The target is the chloroplastic 30S ribosomal protein 3 from Malpighiales, possibly just one domain of it.

Its sequence: MEKPRIVLKLIWMHKAIGVALDQVIPGFGTIPLSPYYFWPKEDAWEQLKMLLESKPWISRKQMHILLNQATDVINLWQESKSFSMRASGVWFFGLG

Our starting nanobody, numbered sequentially along the chain: EVQLVESGGGLVQAGGSLRLSCVASGIILRKSWLAWYRQPPGNERDWVATILGDNTSYADSVKGRFTVSRDNAKNTLYLQMNSLEPEDTATYYCWDRNRGIWGQGTLVTVSS

Co-folded model of the target and the binder:
Amino acid sequence: MEKPRIVLKLIWMHKAIGVALDQVIPGFGTIPLSPYYFWPKEDAWEQLKMLLESKPWISRKQMHILLNQATDVINLWQESKSFSMRASGVWFFGLG
Amino acid sequence: EVQLVESGGGLVQAGGSLRLSCVASGIILRKSWLAWYRQPPGNERDWVATILGDNTSYADSVKGRFTVSRDNAKNTLYLQMNSLEPEDTATYYCWDRNRGIWGQGTLVTVSS
């Protein structure tokens, strides 16, 4: 059985970063698996971990990949305090 | 070799205070996403507090009582624990979320 495709979405803001998970449904689009969790108001990584652990169809390998992606983007957000971006619903900002 | 070493655990009376330390060697903690977890006897490991840069977050059960901090010059993560309760009895672990590295743990016992 083909494993589900799950993608990380972001909201990149000056004082917070939001992360959420969607499940990709081939030929249909995406459906939300989670609300947005916001760092630093909460530990967004812990919230994603708890959500992923609550879904028994998600393999530990998939969970590890998604949590590492969340770690990387939140670290990047924390280090990029000099960046200024207009708010949008979904952004990846990894390039300079 | 990369290591995290916790210290500062011990026996303390309820209402007391302890400060835990986690000293890193072989890595620099300055930009790491660091956390404290605890494992009560016979239970699973629970999240306690997280620090990344100047931002911190706490589990509800410890808010207002525990403070996480980092001294970059000493490459050390701290957990200041005040107003300790018997329910805080656990082995406390520091964790580098970026590298997936745990310390060995330090035991905290809070007597009533």

Every structure and every effect on binding here comes from a prediction, not a laboratory measurement.

We begin with two swaps in the binder's CDR3, p.Arg97Lys and p.Asn98Phe, and predicted affinity goes down sharply. The binder's Arg97 had formed salt bridges with target Asp43 and Glu46 and leaned on Trp45, while its Asn98 hydrogen-bonded to target Asn75. The variant finds no reliable placement, and we cannot apportion the blame.

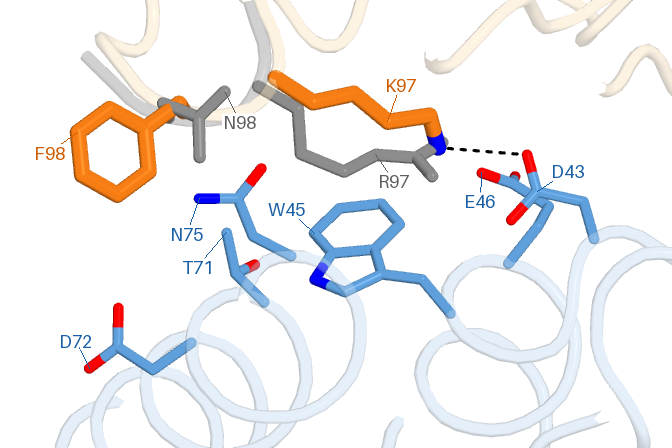
The p.Arg97Lys and p.Asn98Phe swaps near target Asp43, Glu46 and Asn75, with old side chains gray, new ones orange and target residues blue. Each close-up shows one of several predicted models, with close polar atoms joined by dashes; the text counts only contacts that most of the models share.

Per the model, p.Gly53Arg with p.Ser57Gly, both in CDR2, probably impairs recognition. The new arginine reaches target Gln78 and pairs with Glu79. But glycine gives up the serine's hold on target Asp43, including a hydrogen bond to its backbone. The starting design remains our best so far, the incumbent.

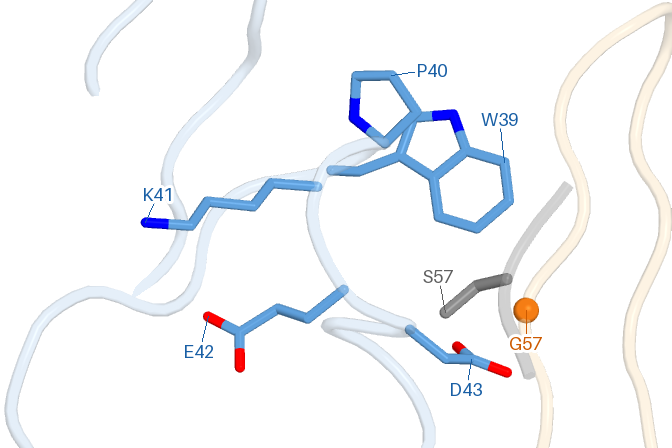
The p.Ser57Gly swap beside target Glu42 and Asp43.

Next, p.Asn55Tyr in CDR2 renders the modelled binder far less sticky. The asparagine sat against target Trp39 and Pro40 and hydrogen-bonded to Gln78. With tyrosine, no convincing complex emerges, perhaps because the ring is too bulky for that spot.

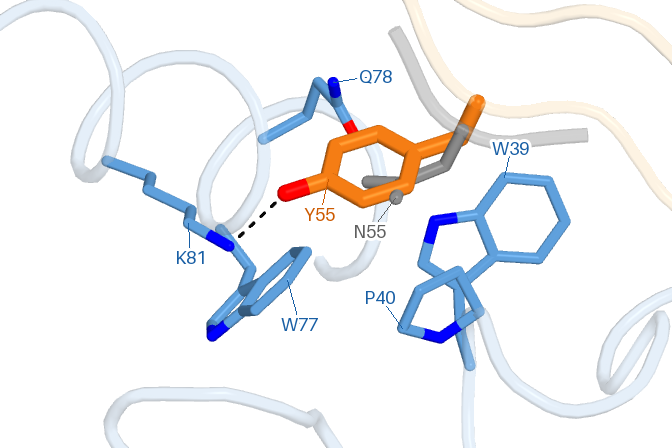
The p.Asn55Tyr swap near target Trp39, Pro40 and Gln78.

Now take p.Ser57Gly alone: predicted affinity goes down. Position 57 again lets go of target Asp43, and the binder's Thr50 loses its own hydrogen bond to that residue. The serine's hydroxyl seems to support a small polar network.

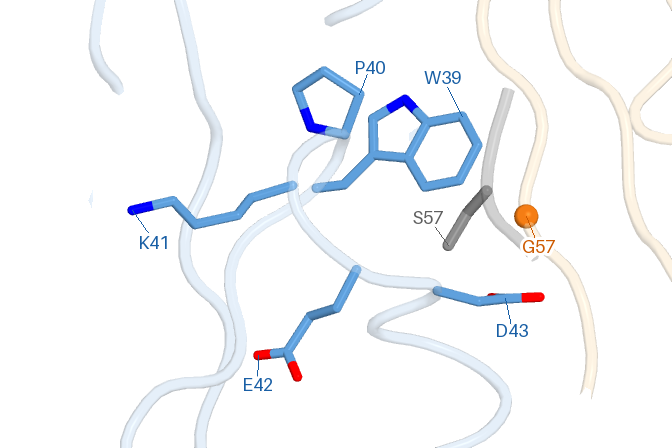
The lone p.Ser57Gly swap beside target Glu42 and Asp43.

According to the model, p.Leu52Met in CDR2 probably weakens recognition. Leucine lay against target Trp39 and Gln78; methionine keeps both and adds Ile74 and Asn75. So the contacts don't explain this result, and touching more residues need not help.

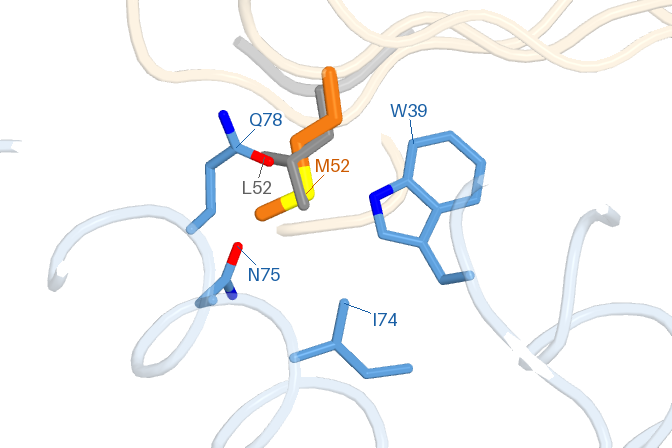
The p.Leu52Met swap among target Trp39, Ile74, Asn75 and Gln78.

In the next prediction, p.Asn55Asp makes the binder stickier. Aspartate is about the size of asparagine and keeps its contacts, while the negative charge adds a salt bridge to target Lys81. The backbone of binder Leu52 also gains a hydrogen bond to target Gln78. These gains apparently outweigh a lost bridge between binder Arg97 and target Glu46. This becomes the incumbent.

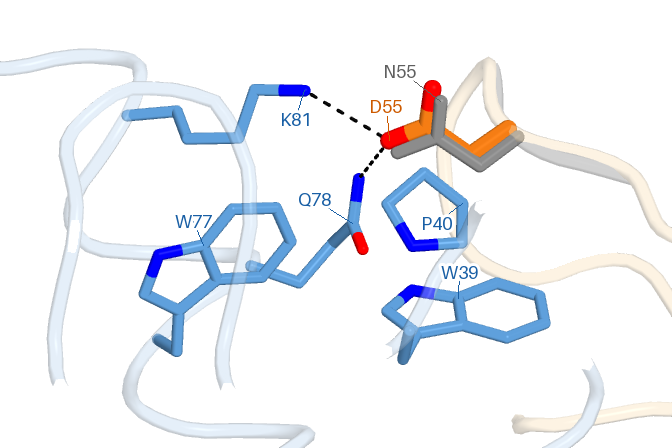
The p.Asn55Asp swap near target Trp39, Gln78 and Lys81.

Predicted affinity for the p.Gly100Trp variant goes up. This CDR3 glycine had no lasting contact. Tryptophan spreads across target Trp45, His64, Leu67 and Asn68, and hydrogen-bonds to Asn68, so its broad ring plausibly covers surface that was going unused. Binder Arg97 regains target Glu46, although binder Trp95 leaves target Trp45 and binder Ser57 leaves target Glu42. We carry Trp100 forward alongside Asp55.

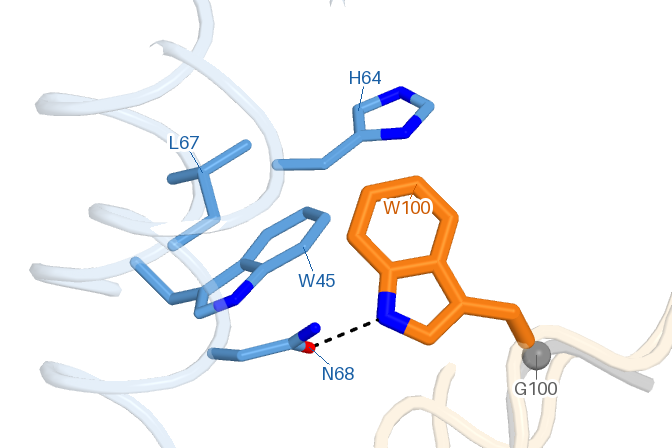
The p.Gly100Trp swap against target Trp45, His64, Leu67 and Asn68.

Per the model, p.Thr56Val with p.Trp100Leu probably impairs recognition severely. Position 56, in CDR2, only grazes the target either way. Leucine holds none of the tryptophan's contacts, and the bridge from binder Arg97 to target Glu46 goes again. Losing the ring is the likelier cause, though this step doesn't isolate it.

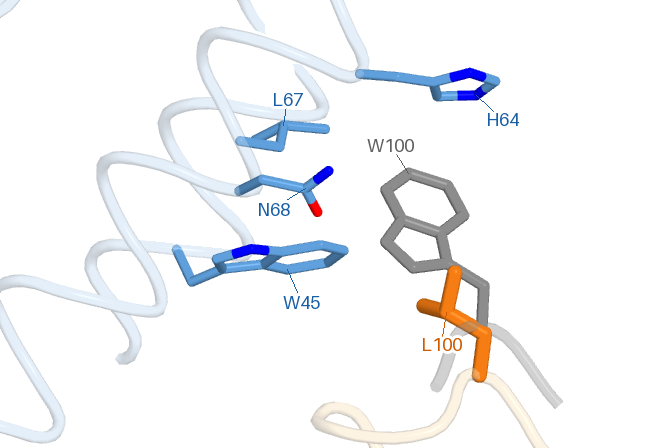
The p.Trp100Leu swap near target Trp45, His64, Leu67 and Asn68.

On its own, p.Arg97Lys leaves the modelled binder less sticky. Lysine still pairs with target Asp43 and rests on Trp45, but misses Glu46. The charge is unchanged, so arginine's advantage may be its wide guanidinium group, which can engage both acids at once.

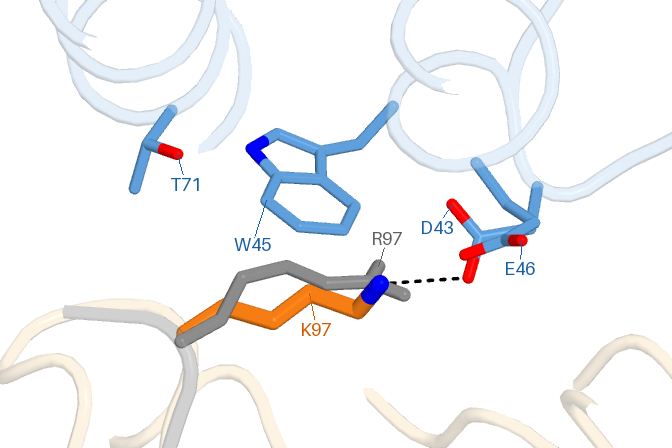
The p.Arg97Lys swap near target Asp43, Trp45 and Glu46.

With p.Ser57Val, predicted affinity drops steeply. The binder shifts its position, and valine ends up against target Met13 instead of Asp43. Binder Leu52 loses target Ile74, and binder Asp55 loses target Trp39. Like glycine, valine lacks a hydroxyl, and its branched shape may fit poorly too.

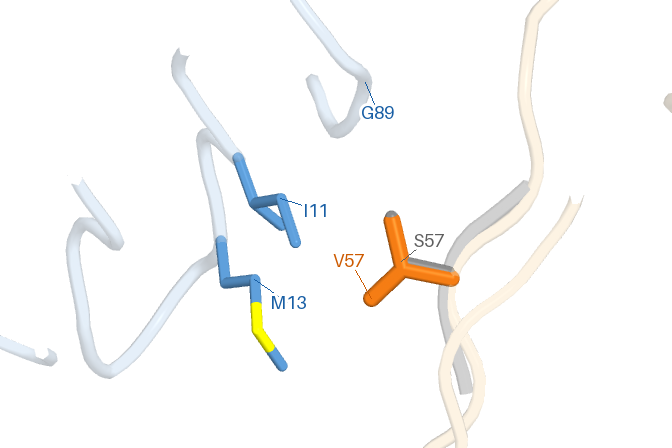
The p.Ser57Val swap near target Ile11, Met13 and Gly89, with the old binder laid onto the new pose.

The model suggests that p.Leu52Phe hampers recognition. In the incumbent, leucine touches target Trp39, Ile74, Asn75 and Gln78; phenylalanine drops Ile74. Elsewhere, binder Trp33 loses target Trp39, and binder Trp100 loses target Leu67. The rigid ring may be nudging the interface out of register.

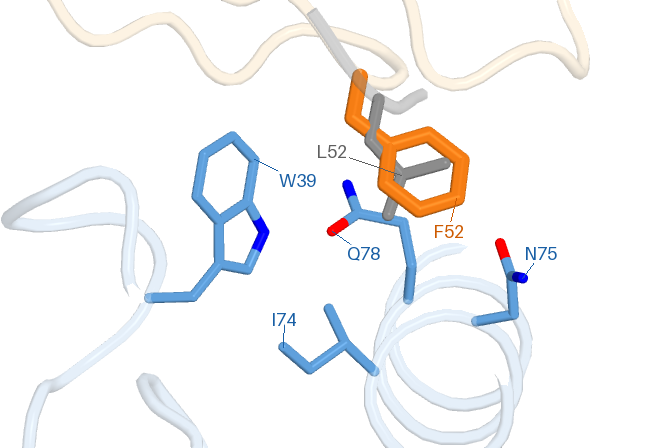
The p.Leu52Phe swap among target Trp39, Ile74, Asn75 and Gln78.

Together, p.Thr56Ala and p.Arg97Met render the binder much less sticky in the prediction. No dependable binding mode remains. The threonine was only brushing the target, so suspicion falls on the uncharged methionine, which cannot form salt bridges with target Asp43 and Glu46, though both swaps may contribute.

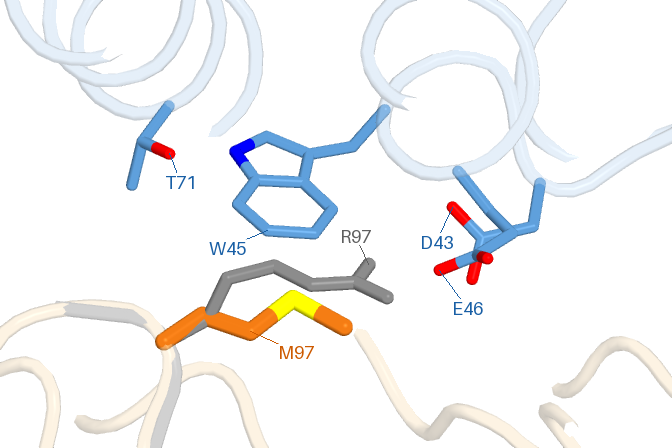
The p.Arg97Met swap near target Asp43, Trp45 and Glu46, with the variant laid onto the incumbent's pose.

Predicted affinity for the p.Thr50Ala variant falls a long way. This CDR2 threonine lay against target Trp39 and Asp43, hydrogen-bonding to the latter. Alanine loses both bulk and the hydroxyl, which may be why the model cannot settle on a complex.

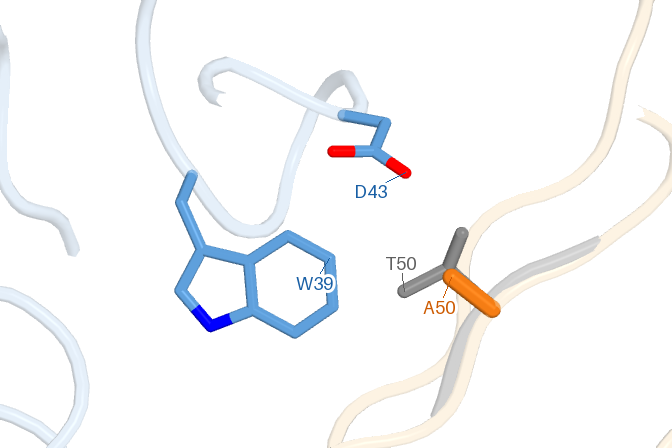
The p.Thr50Ala swap near target Trp39 and Asp43, with the variant laid onto the incumbent's pose.

Per the model, p.Trp33Phe in CDR1, together with p.Asp55Ser, probably enhances recognition. Phenylalanine meets the same largely hydrophobic patch as tryptophan: target Trp39, Trp45, Thr71 and Ile74. Serine keeps target Trp39, Pro40 and the hydrogen bond to Gln78. It gives up the bridge to target Lys81, although binder Asp54 pairs with that lysine in this design. The contacts don't explain the gain, and neither swap can take the credit alone. Both enter the new incumbent.

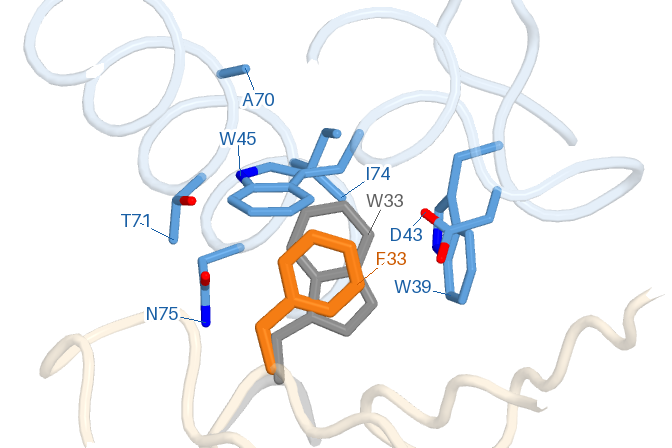
The p.Trp33Phe swap among target Trp39, Trp45, Thr71 and Ile74.

In the model, p.Phe33Arg makes the binder far less sticky. The ring's packing gives way to no trustworthy arrangement at all. Presumably a charged side chain is costly to bury against the target's tryptophans and Ile74.

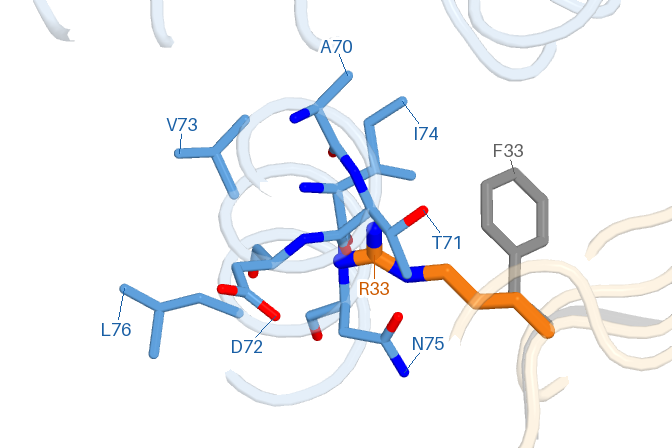
The p.Phe33Arg swap near target Thr71, Ile74 and Asn75, with the variant laid onto the incumbent's pose.

For p.Phe33Asn with p.Asp54Asn, predicted affinity goes down heavily. Asparagine at 33 trades the ring's packing for a hydrogen bond to target Thr71. At 54, in CDR2, removing the charge breaks the bridge to target Lys81. Binder Leu52 also slips off target Asn75 and Gln78. Either swap could be costly.

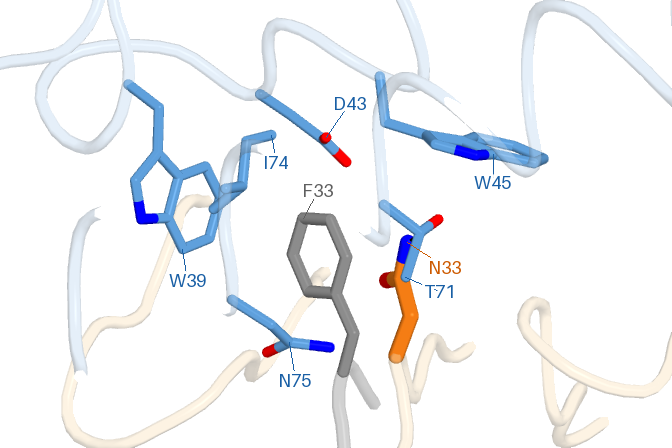
The p.Phe33Asn swap among target Trp39, Trp45, Thr71 and Ile74.

By the model's account, p.Thr50Asp probably does serious harm to recognition. The binder has no well-defined placement. Where threonine offered target Asp43 a hydrogen bond, aspartate brings a like charge that would be expected to repel it.

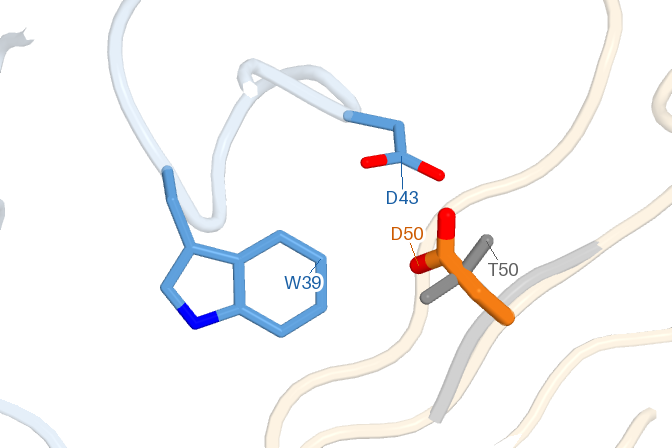
The p.Thr50Asp swap near target Trp39 and Asp43, with the variant laid onto the incumbent's pose.

And p.Arg97Tyr renders the modelled binder much less sticky. Again there is no credible complex. Tyrosine might in principle pack against target Trp45, but it has no positive charge to offer Asp43 and Glu46.

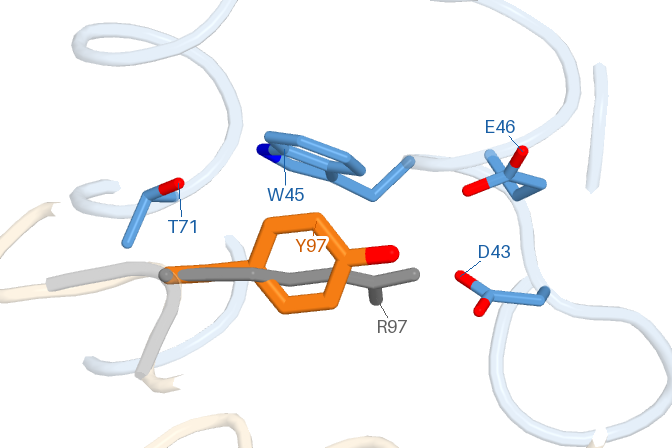
The p.Arg97Tyr swap near target Asp43, Trp45 and Glu46, with the variant laid onto the incumbent's pose.

The best design overall therefore carries p.Trp33Phe, p.Asn55Ser and p.Gly100Trp. It is predicted to bind far better than the start, with a confidently modelled interface.

Its sequence: EVQLVESGGGLVQAGGSLRLSCVASGIILRKSFLAWYRQPPGNERDWVATILGDSTSYADSVKGRFTVSRDNAKNTLYLQMNSLEPEDTATYYCWDRNRWIWGQGTLVTVSS

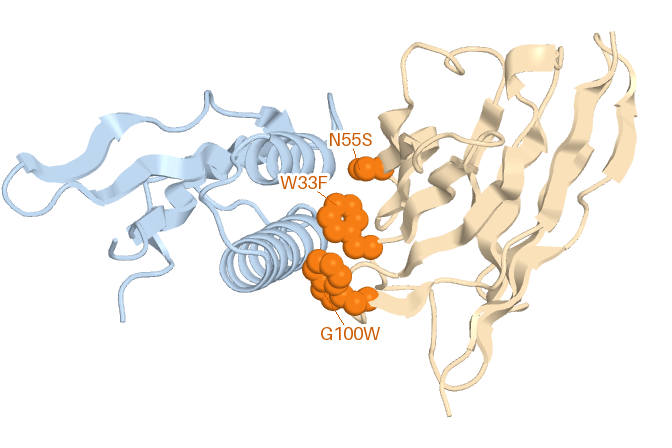
The final complex, with the target pale blue, the binder pale orange and the side chains that differ from the start as orange spheres.

So what does this target want? Around its acidic Asp43 and Glu46, the predictions favor arginine at binder position 97 and small hydroxyl side chains at 50 and 57. The binder's framework Tyr37 and Trp47 also hydrogen-bond to these acids, though neither was varied.

They favor aromatic rings in two places: binder position 33, against target Trp39, Trp45, Thr71 and Ile74, and tryptophan at binder position 100, over target Trp45, His64, Leu67 and Asn68. Near target Gln78 and Lys81, they prefer a binder with leucine at 52 and a small polar residue at 55, and the best design keeps an acidic Asp54.

They argue against replacing the binder's Arg97, even with lysine, removing the hydroxyl at 50 or 57, putting an acid at 50, exchanging the ring at 33 for a charged or small polar group, trading Leu52 for methionine or phenylalanine, and placing a bulky ring at 55.